# Side-chain replacements in a minibinder against an ArsR-type domain

The target is an HTH arsR-type domain-containing protein from Chloroflexota.

Target sequence: MSSPIIKLSELLTCMSQPARIQILLGIGTQEACVCHLEAALGMSQASISQHLMILRKSNLVVTRRDGRHIFYSLGKPALLDVYKLVAITYGIDLNGLENLTFTPIPDCPCPQCNIEADQK

Starting binder sequence: NELERFVSELAAFEEEEFREFRRLARELVRSGGRDRRVLREIRRVAERVLEPTMWVAFYRIEDLADAQ

Backbone model:
Amino acid sequence: MSSPIIKLSELLTCMSQPARIQILLGIGTQEACVCHLEAALGMSQASISQHLMILRKSNLVVTRRDGRHIFYSLGKPALLDVYKLVAITYGIDLNGLENLTFTPIPDCPCPQCNIEADQK
Amino acid sequence: NELERFVSELAAFEEEEFREFRRLARELVRSGGRDRRVLREIRRVAERVLEPTMWVAFYRIEDLADAQ
Repeated sequence: MSSPIIKLSELLTCMSQPARIQILLGIGTQEACVCHLEAALGMSQASISQHLMILRKSNLVVTRRDGRHIFYSLGKPALLDVYKLVAITYGIDLNGLENLTFTPIPDCPCPQCNIEADQK
Repeated sequence: NELERFVSELAAFEEEEFREFRRLARELVRSGGRDRRVLREIRRVAERVLEPTMWVAFYRIEDLADAQ
């Protein structure tokens, strides 16, 4: 049986990779497609997809399929409190890095961003 | 070219379920993205493997191949 320390370590290790931190914070409390994350984070689609697969297999994100698109959301949004507590404790400013899916991104081809002309 | 770059980045997907997908994607690159038979085979692999990331990758490959 793996120890609780090993299980915790594996989870924290998965969560600690800089690109995965950016992805989880960027998704926040909403859902995002890969194209939106690519535009919002400036990461390649292949890189984001690789990290999302790792995150999904670790149960940190879940998926919803809509036609050609897969939308990712956090399985347990309370996970973000871990990042926020560490950031607050050590004076790290996360402003501008969270919930990037609320804002439509210019040049993002996904239907979610194209629908954004839809307002706001 | 963007197709070649994207397919080369898929090499980082070392998982066994991606092995056939990566092999076919590299074959498509060697044809300049024009071999529609290979593209159809990539689609079949993506449909058989229930990994959402592979489906997203297939549609990106299809779009890039069409843009060639």

All structures and outcomes here are computed, and none has been confirmed by experiment.

1. The first mutant carries T53E and is predicted to bind far more strongly than the starting design. Thr53, in the binder's fourth helix, rests against target Ser49 and Met53. Glutamate keeps both contacts and adds a salt bridge to target Arg56 and a hydrogen bond to target Tyr72. Its longer, negatively charged side chain appears to reach partners that threonine cannot. Nearby, binder Glu51 leaves target Met53 and gains a salt bridge to target Lys57. This mutant becomes the running best.

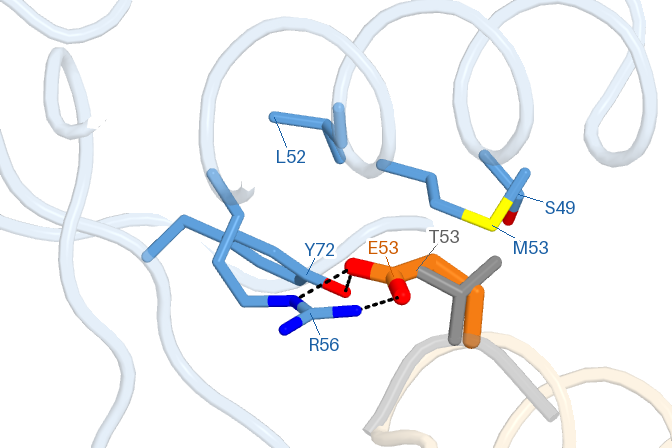
T53E is shown with the old side chain in gray, the new one in orange, and target Ser49, Leu52, Met53, Arg56 and Tyr72 in blue. The close-ups each come from a single predicted structure, whose polar contacts are dashed; the text follows the consensus of the predictions, so the two can differ.

2. Carrying E51P and V56A, the binder is expected to attach far less firmly. In the running best, the binder's loop residue Glu51 pairs with target Arg56 and Lys57, while its Val56, in helix 4, lies against target Val34 and Ile70. Proline has no charge to offer, and alanine covers less hydrophobic surface. Either loss could matter, but the mutant has no reliable modelled position on the target. Neither replacement is kept.

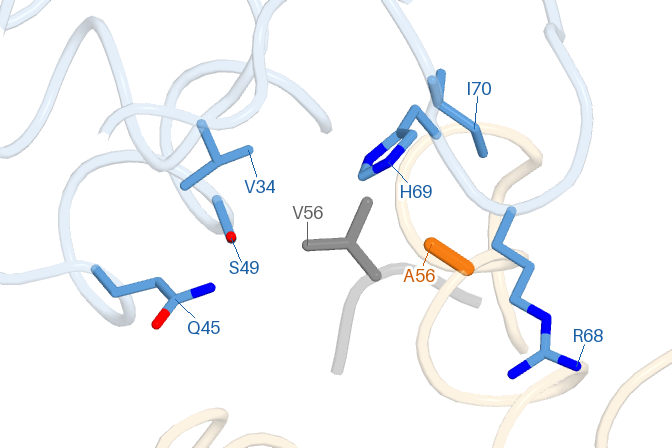
V56A is shown near target Val34, Gln45, Ser49 and Ile70.

3. F6Q and E62K together leave predicted binding about unchanged. In binder helix 1, Phe6 sits against target Gln45, which glutamine only grazes. In helix 4, lysine gives up the salt bridge from Glu62 to target Arg68. Meanwhile, binder Trp55 gains contacts with target Arg68 and Ile70 and a hydrogen bond to the backbone of target Gly67. The lost interactions may be minor, or these gains may offset them. The running best is unchanged.

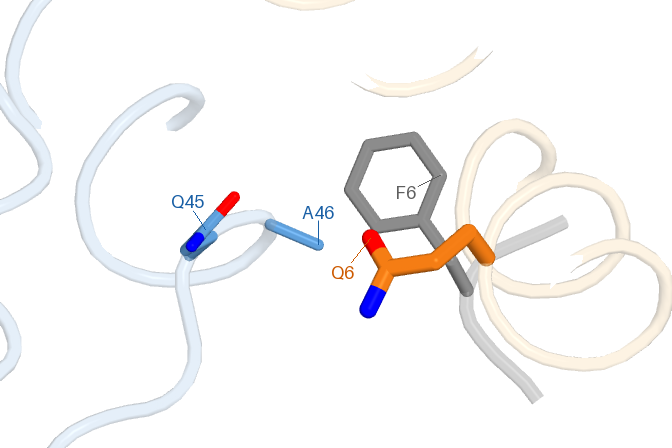
F6Q is shown beside target Gln45 and Ala46.

4. With E17F and E62D, the binder is predicted to bind much more weakly than the running best. Glu17, in binder helix 2, forms a salt bridge with target Lys57 that phenylalanine cannot make. Aspartate retains the charge that binder Glu62 presents to target Arg68, but shortens its reach. No dependable complex emerges. Since mutant 3 tolerates losing the Glu62 bridge, E17F is the likelier cause, although it is not tested alone. Both replacements are dropped.

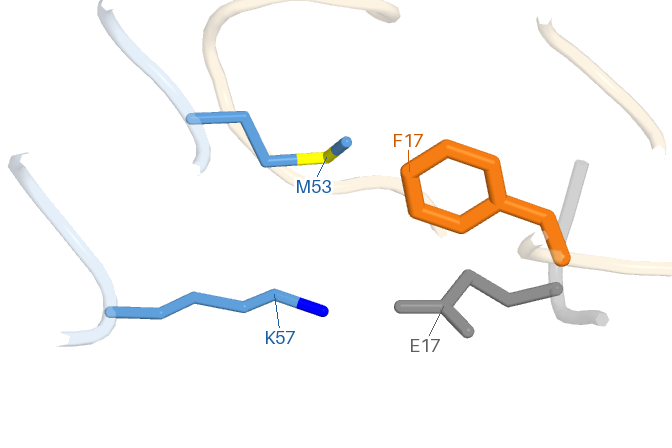
E17F is shown near target Met53 and Lys57, with the mutant laid onto the earlier design's pose.

5. Carrying P52V and E53G, the binder is expected to hold the target far less firmly. Pro52, at the start of binder helix 4, nestles against target Arg56, Thr63 and Ile70. Valine lacks its rigid ring, and glycine removes the neighbouring side chain that bonds to target Arg56 and Tyr72. The helix may lose both shape and grip, though the mutant's placement is too uncertain to tell. The pair is discarded.

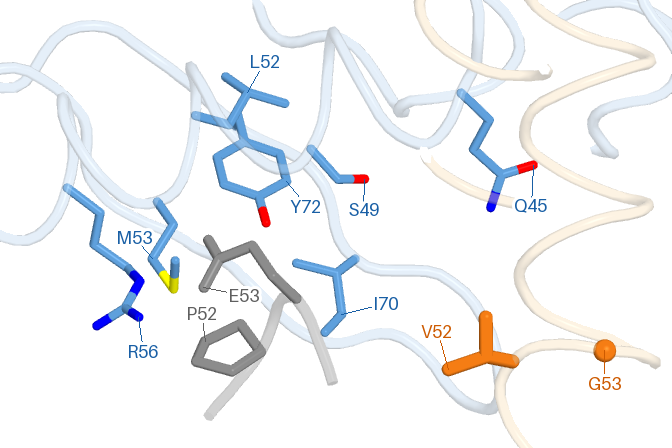
P52V and E53G are shown near target Met53, Arg56, Ile70 and Tyr72, with the mutant laid onto the earlier design's pose.

6. A12K and V56L greatly weaken predicted binding. Ala12, in binder helix 1, hydrogen-bonds to target Gln50 through its backbone, so lysine could in principle keep that bond, but it adds bulk and positive charge. Leucine is longer than binder Val56 and branches differently, which may spoil the fit against target Val34 and Ile70. The modelled arrangement is too uncertain to distinguish these explanations, and the running best stands.

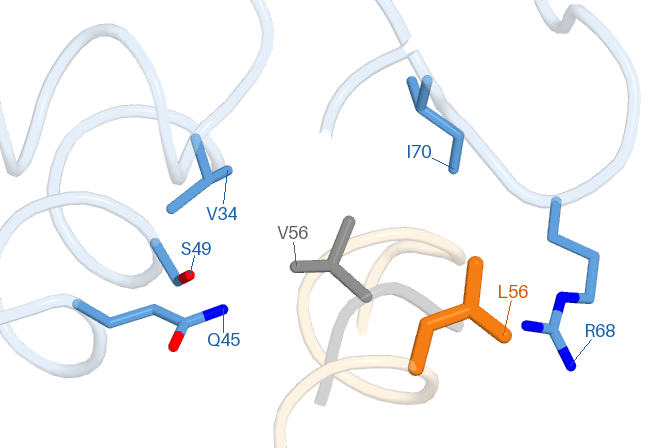
V56L is shown near target Val34, Gln45, Ser49 and Ile70.

7. The mutant with P52A and E53M is predicted to bind far more weakly than the running best. Alanine offers less surface than binder Pro52 to target Arg56, Thr63 and Ile70. Methionine has roughly the reach of binder Glu53, but cannot form its salt bridge to target Arg56 and is a poor hydrogen-bond partner for target Tyr72. Lost packing and lost polar bonds may both contribute, as no trustworthy complex is obtained. Neither replacement is retained.

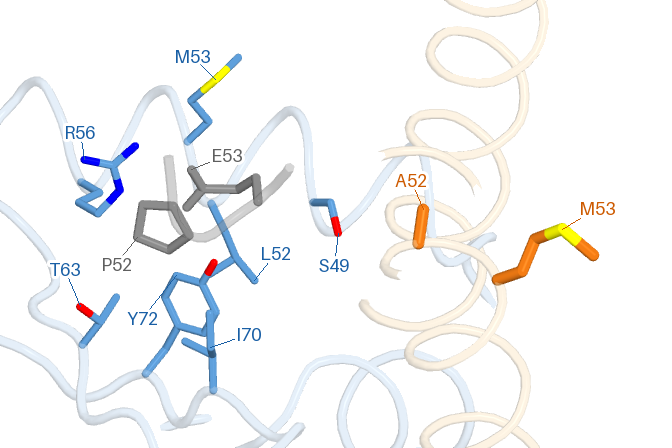
P52A and E53M are shown near target Arg56, Thr63, Ile70 and Tyr72, with the mutant laid onto the earlier design's pose.

8. Carrying A46V alone, the binder is expected to attach much less firmly. Ala46 lies in binder helix 3 and has no lasting contact with the target, yet the mutant cannot be placed reliably. The contacts do not explain this result. An effect on the binder's own packing in this particular sequence is possible. The running best keeps alanine.

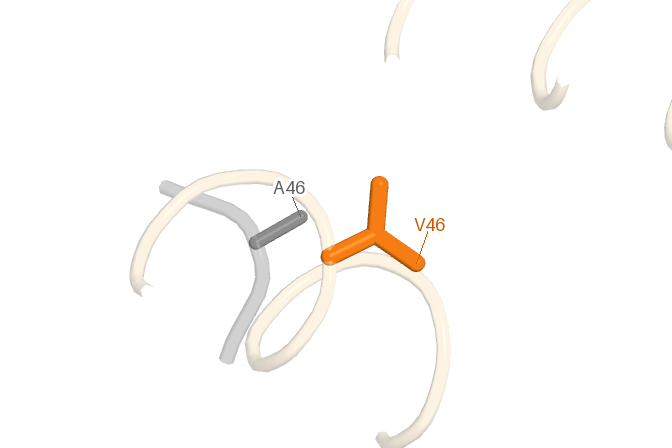
A46V is shown with the mutant laid onto the earlier design's pose and no target residue close enough to be drawn.

9. R43E and A57L improve predicted binding. Position 43, in binder helix 3, makes no persistent target contact as either arginine or glutamate. In helix 4, Ala57 likewise makes none, whereas leucine just reaches target Gln45, Ala46 and Ser49. Binder Phe13 also gains contact with target Ala46. Leucine may fill a small gap, while the charge reversal may suit a site rich in basic residues, but their contributions cannot be separated. Both enter the running best.

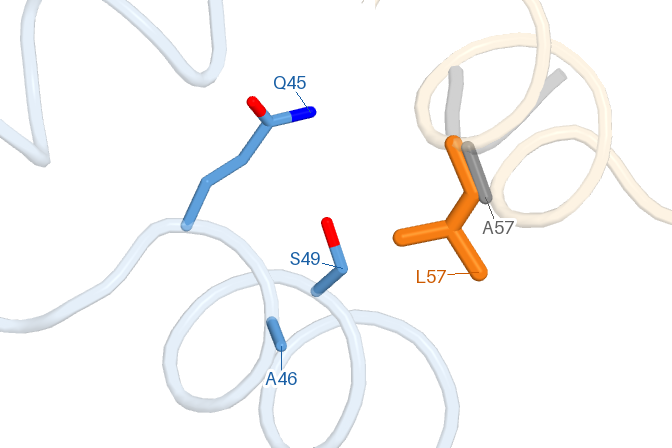
A57L is shown beside target Gln45, Ala46 and Ser49.

10. With E53V and V56H, the binder is predicted to bind far more weakly than the new running best. Valine at binder position 53 touches target Ser49 and Met53, as the original threonine does, but forfeits the bonds to target Arg56 and Tyr72. Histidine at position 56 still meets target Val34 and hydrogen-bonds to target Gln45, but loses target Ile70. Binder Glu51 also trades its bridge to target Lys57 for contact with target Met53, and binder Arg60 loses its bonds to target Glu38 and Gln45. This widespread loss of polar interactions probably underlies the decline. The mutant is set aside.

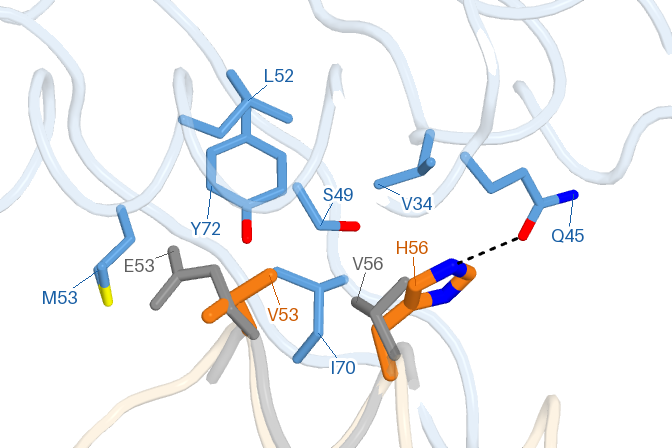
E53V and V56H are shown near target Val34, Gln45, Ser49, Met53, Ile70 and Tyr72.

11. Carrying L57F, the binder is expected to attach less firmly. Phenylalanine in helix 4 presses against target Ala46 and Ser49, which leucine only brushes. Binder Glu17, Glu53 and Trp55 gain contacts with target Met53, Ser49 and Ile70, respectively. However, binder Phe13 loses target Ala46, and binder Glu53 no longer lies against target Tyr72. The bulky ring seems to make room for itself by shifting its neighbours, so closer contact at one position need not improve the whole interface. Leucine stays.

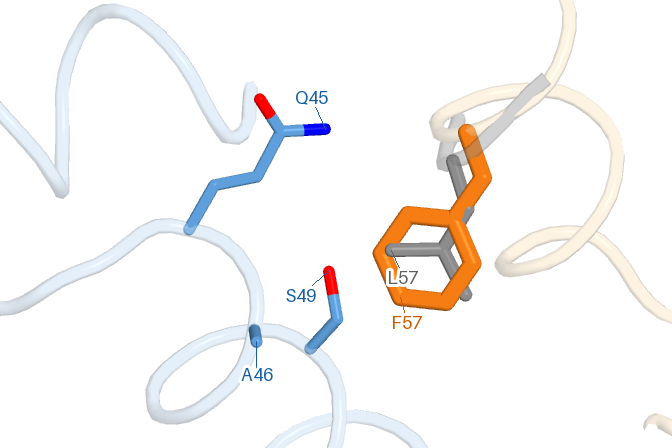
L57F is shown beside target Gln45, Ala46 and Ser49.

12. E53R and V56D sharply weaken predicted binding. Arginine puts a positive charge where binder Glu53 pairs with target Arg56, inviting repulsion. Aspartate puts a negative charge where binder Val56 meets the hydrophobic target residues Val34 and Ile70, and shielding such a charge from water is costly. Both are plausible mismatches, but without a credible modelled complex neither can be singled out. The running best is unchanged.

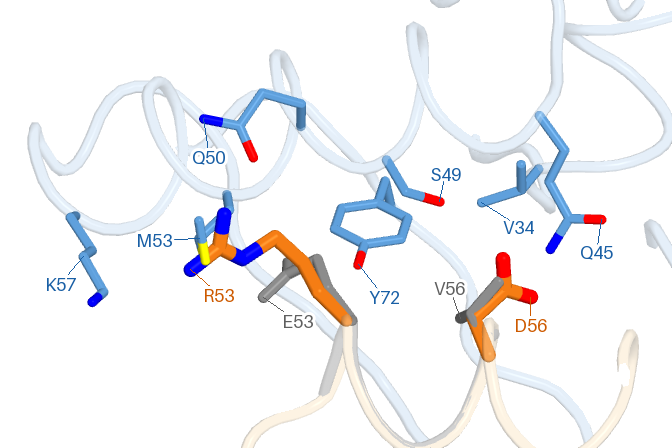
E53R and V56D are shown near target Val34, Ser49, Met53, Lys57 and Tyr72, with the mutant laid onto the earlier design's pose.

13. The mutant with E53Y and V56H is predicted to bind much more weakly than the running best. Tyrosine can form hydrogen bonds, but it is bulkier than binder Glu53 and has no charge to pair with target Arg56. Histidine again puts a polar ring in place of the valine facing target Val34 and Ile70. Two rings one helical turn apart may be hard to accommodate, although the mutant's position remains unresolved. Neither replacement is carried forward.

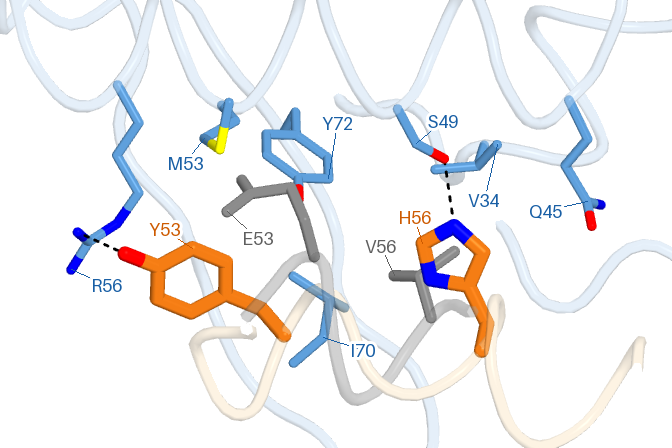
E53Y and V56H are shown near target Val34, Met53, Arg56, Ile70 and Tyr72.

14. Carrying W55D and L57N, the binder is expected to attach far less firmly. Trp55, in binder helix 4, lays its broad ring against target Arg65. Aspartate might attract that arginine, but offers little surface for packing. Asparagine makes binder position 57 polar where leucine skims target Gln45, Ala46 and Ser49. Both new residues also favor helices less than those they replace, which may contribute. No reliable arrangement is found, and both are rejected.

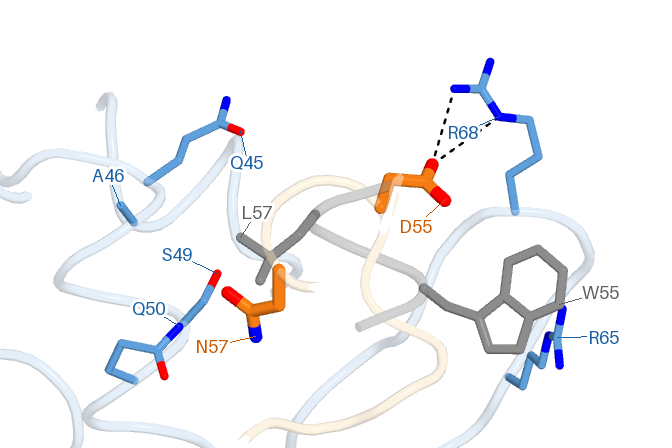
W55D and L57N are shown near target Gln45, Ala46, Ser49, Arg65 and Arg68.

15. L57P greatly weakens predicted binding, and the mutant cannot be positioned with confidence. Binder Leu57 touches target Gln45, Ala46 and Ser49 only lightly, and earlier designs manage with alanine there, so lost contact is an unlikely explanation. Proline lacks the backbone hydrogen that a helix needs, and it probably distorts helix 4, which supplies much of the interface. Leucine is retained.

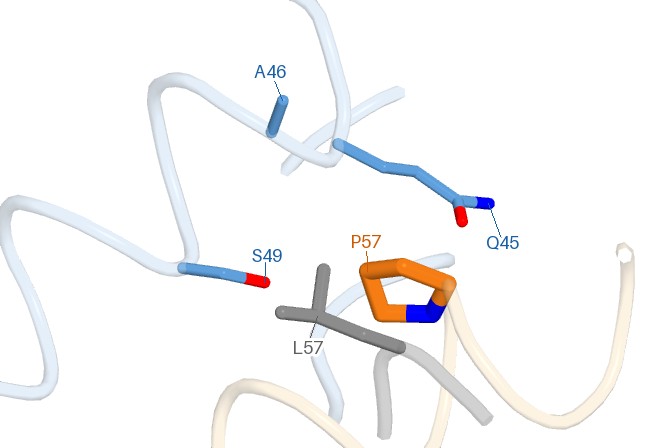
L57P is shown near target Gln45, Ala46 and Ser49.

16. With A46V and L50G, the binder is predicted to bind more strongly than the running best. Neither position 46, in binder helix 3, nor position 50, in the following loop, makes lasting target contact before or after replacement, so the contacts do not explain the gain. Glycine might relax the loop or make room for valine. A46V fares poorly in mutant 8, but that sequence lacks R43E and A57L as well as L50G, so glycine alone cannot be credited with the difference. Both replacements are kept.

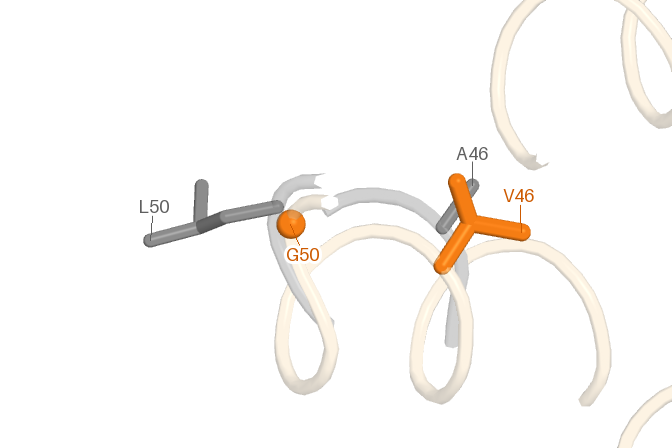
A46V and L50G are shown, with no target residue close enough to be drawn.

Mutant 16 is the best design overall. It carries R43E, A46V, L50G, T53E and A57L, has a confidently modelled interface, and is predicted to bind far more strongly than the starting design.

Final binder sequence: NELERFVSELAAFEEEEFREFRRLARELVRSGGRDRRVLREIERVVERVGEPEMWVLFYRIEDLADAQ

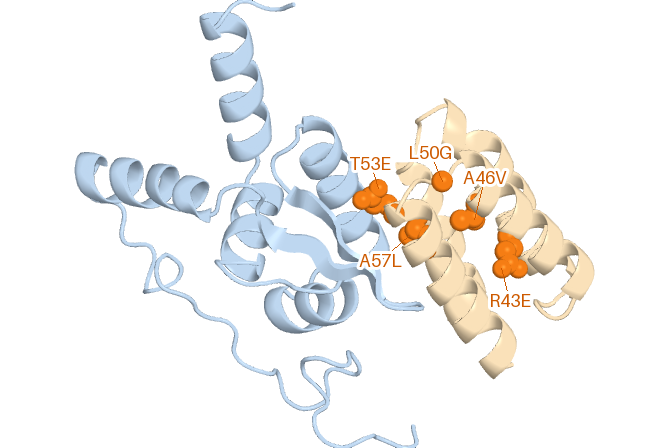
The whole final complex is shown with the target in pale blue, the binder in pale orange, and the side chains that differ from the start as orange spheres.

The predictions favor a binder that meets this target's basic residues with acidic side chains. The clearest case is glutamate at binder position 53, which bonds to target Arg56 and Tyr72. Binder Glu51 and Glu17 extend that pairing across target Arg56 and Lys57. Binder Glu62 and Asp63 engage target Arg68, although Glu62 appears dispensable. Binder Arg60 supplies the opposite charge for target Glu38 and a hydrogen bond to target Gln45.

The favored packing comes from binder Pro52 against target Arg56, Thr63 and Ile70, a compact hydrophobic Val56 against target Val34 and Ile70, and the broad Trp55 against target Arg65. These positions are changed only in pairs with others, so their individual importance is inferred. Binder Phe13, Glu15 and Phe18 cover target Met53 but are untested. At binder position 57, a medium-sized hydrophobic residue, leucine, suits the space beside target Ser49.

The predictions argue against removing or reversing the charge at binder position 53, placing polar or differently sized residues at 56, and putting phenylalanine or proline at 57. Positions away from the target, such as binder 46 and 50, can also shift predicted binding and are best judged within the full sequence.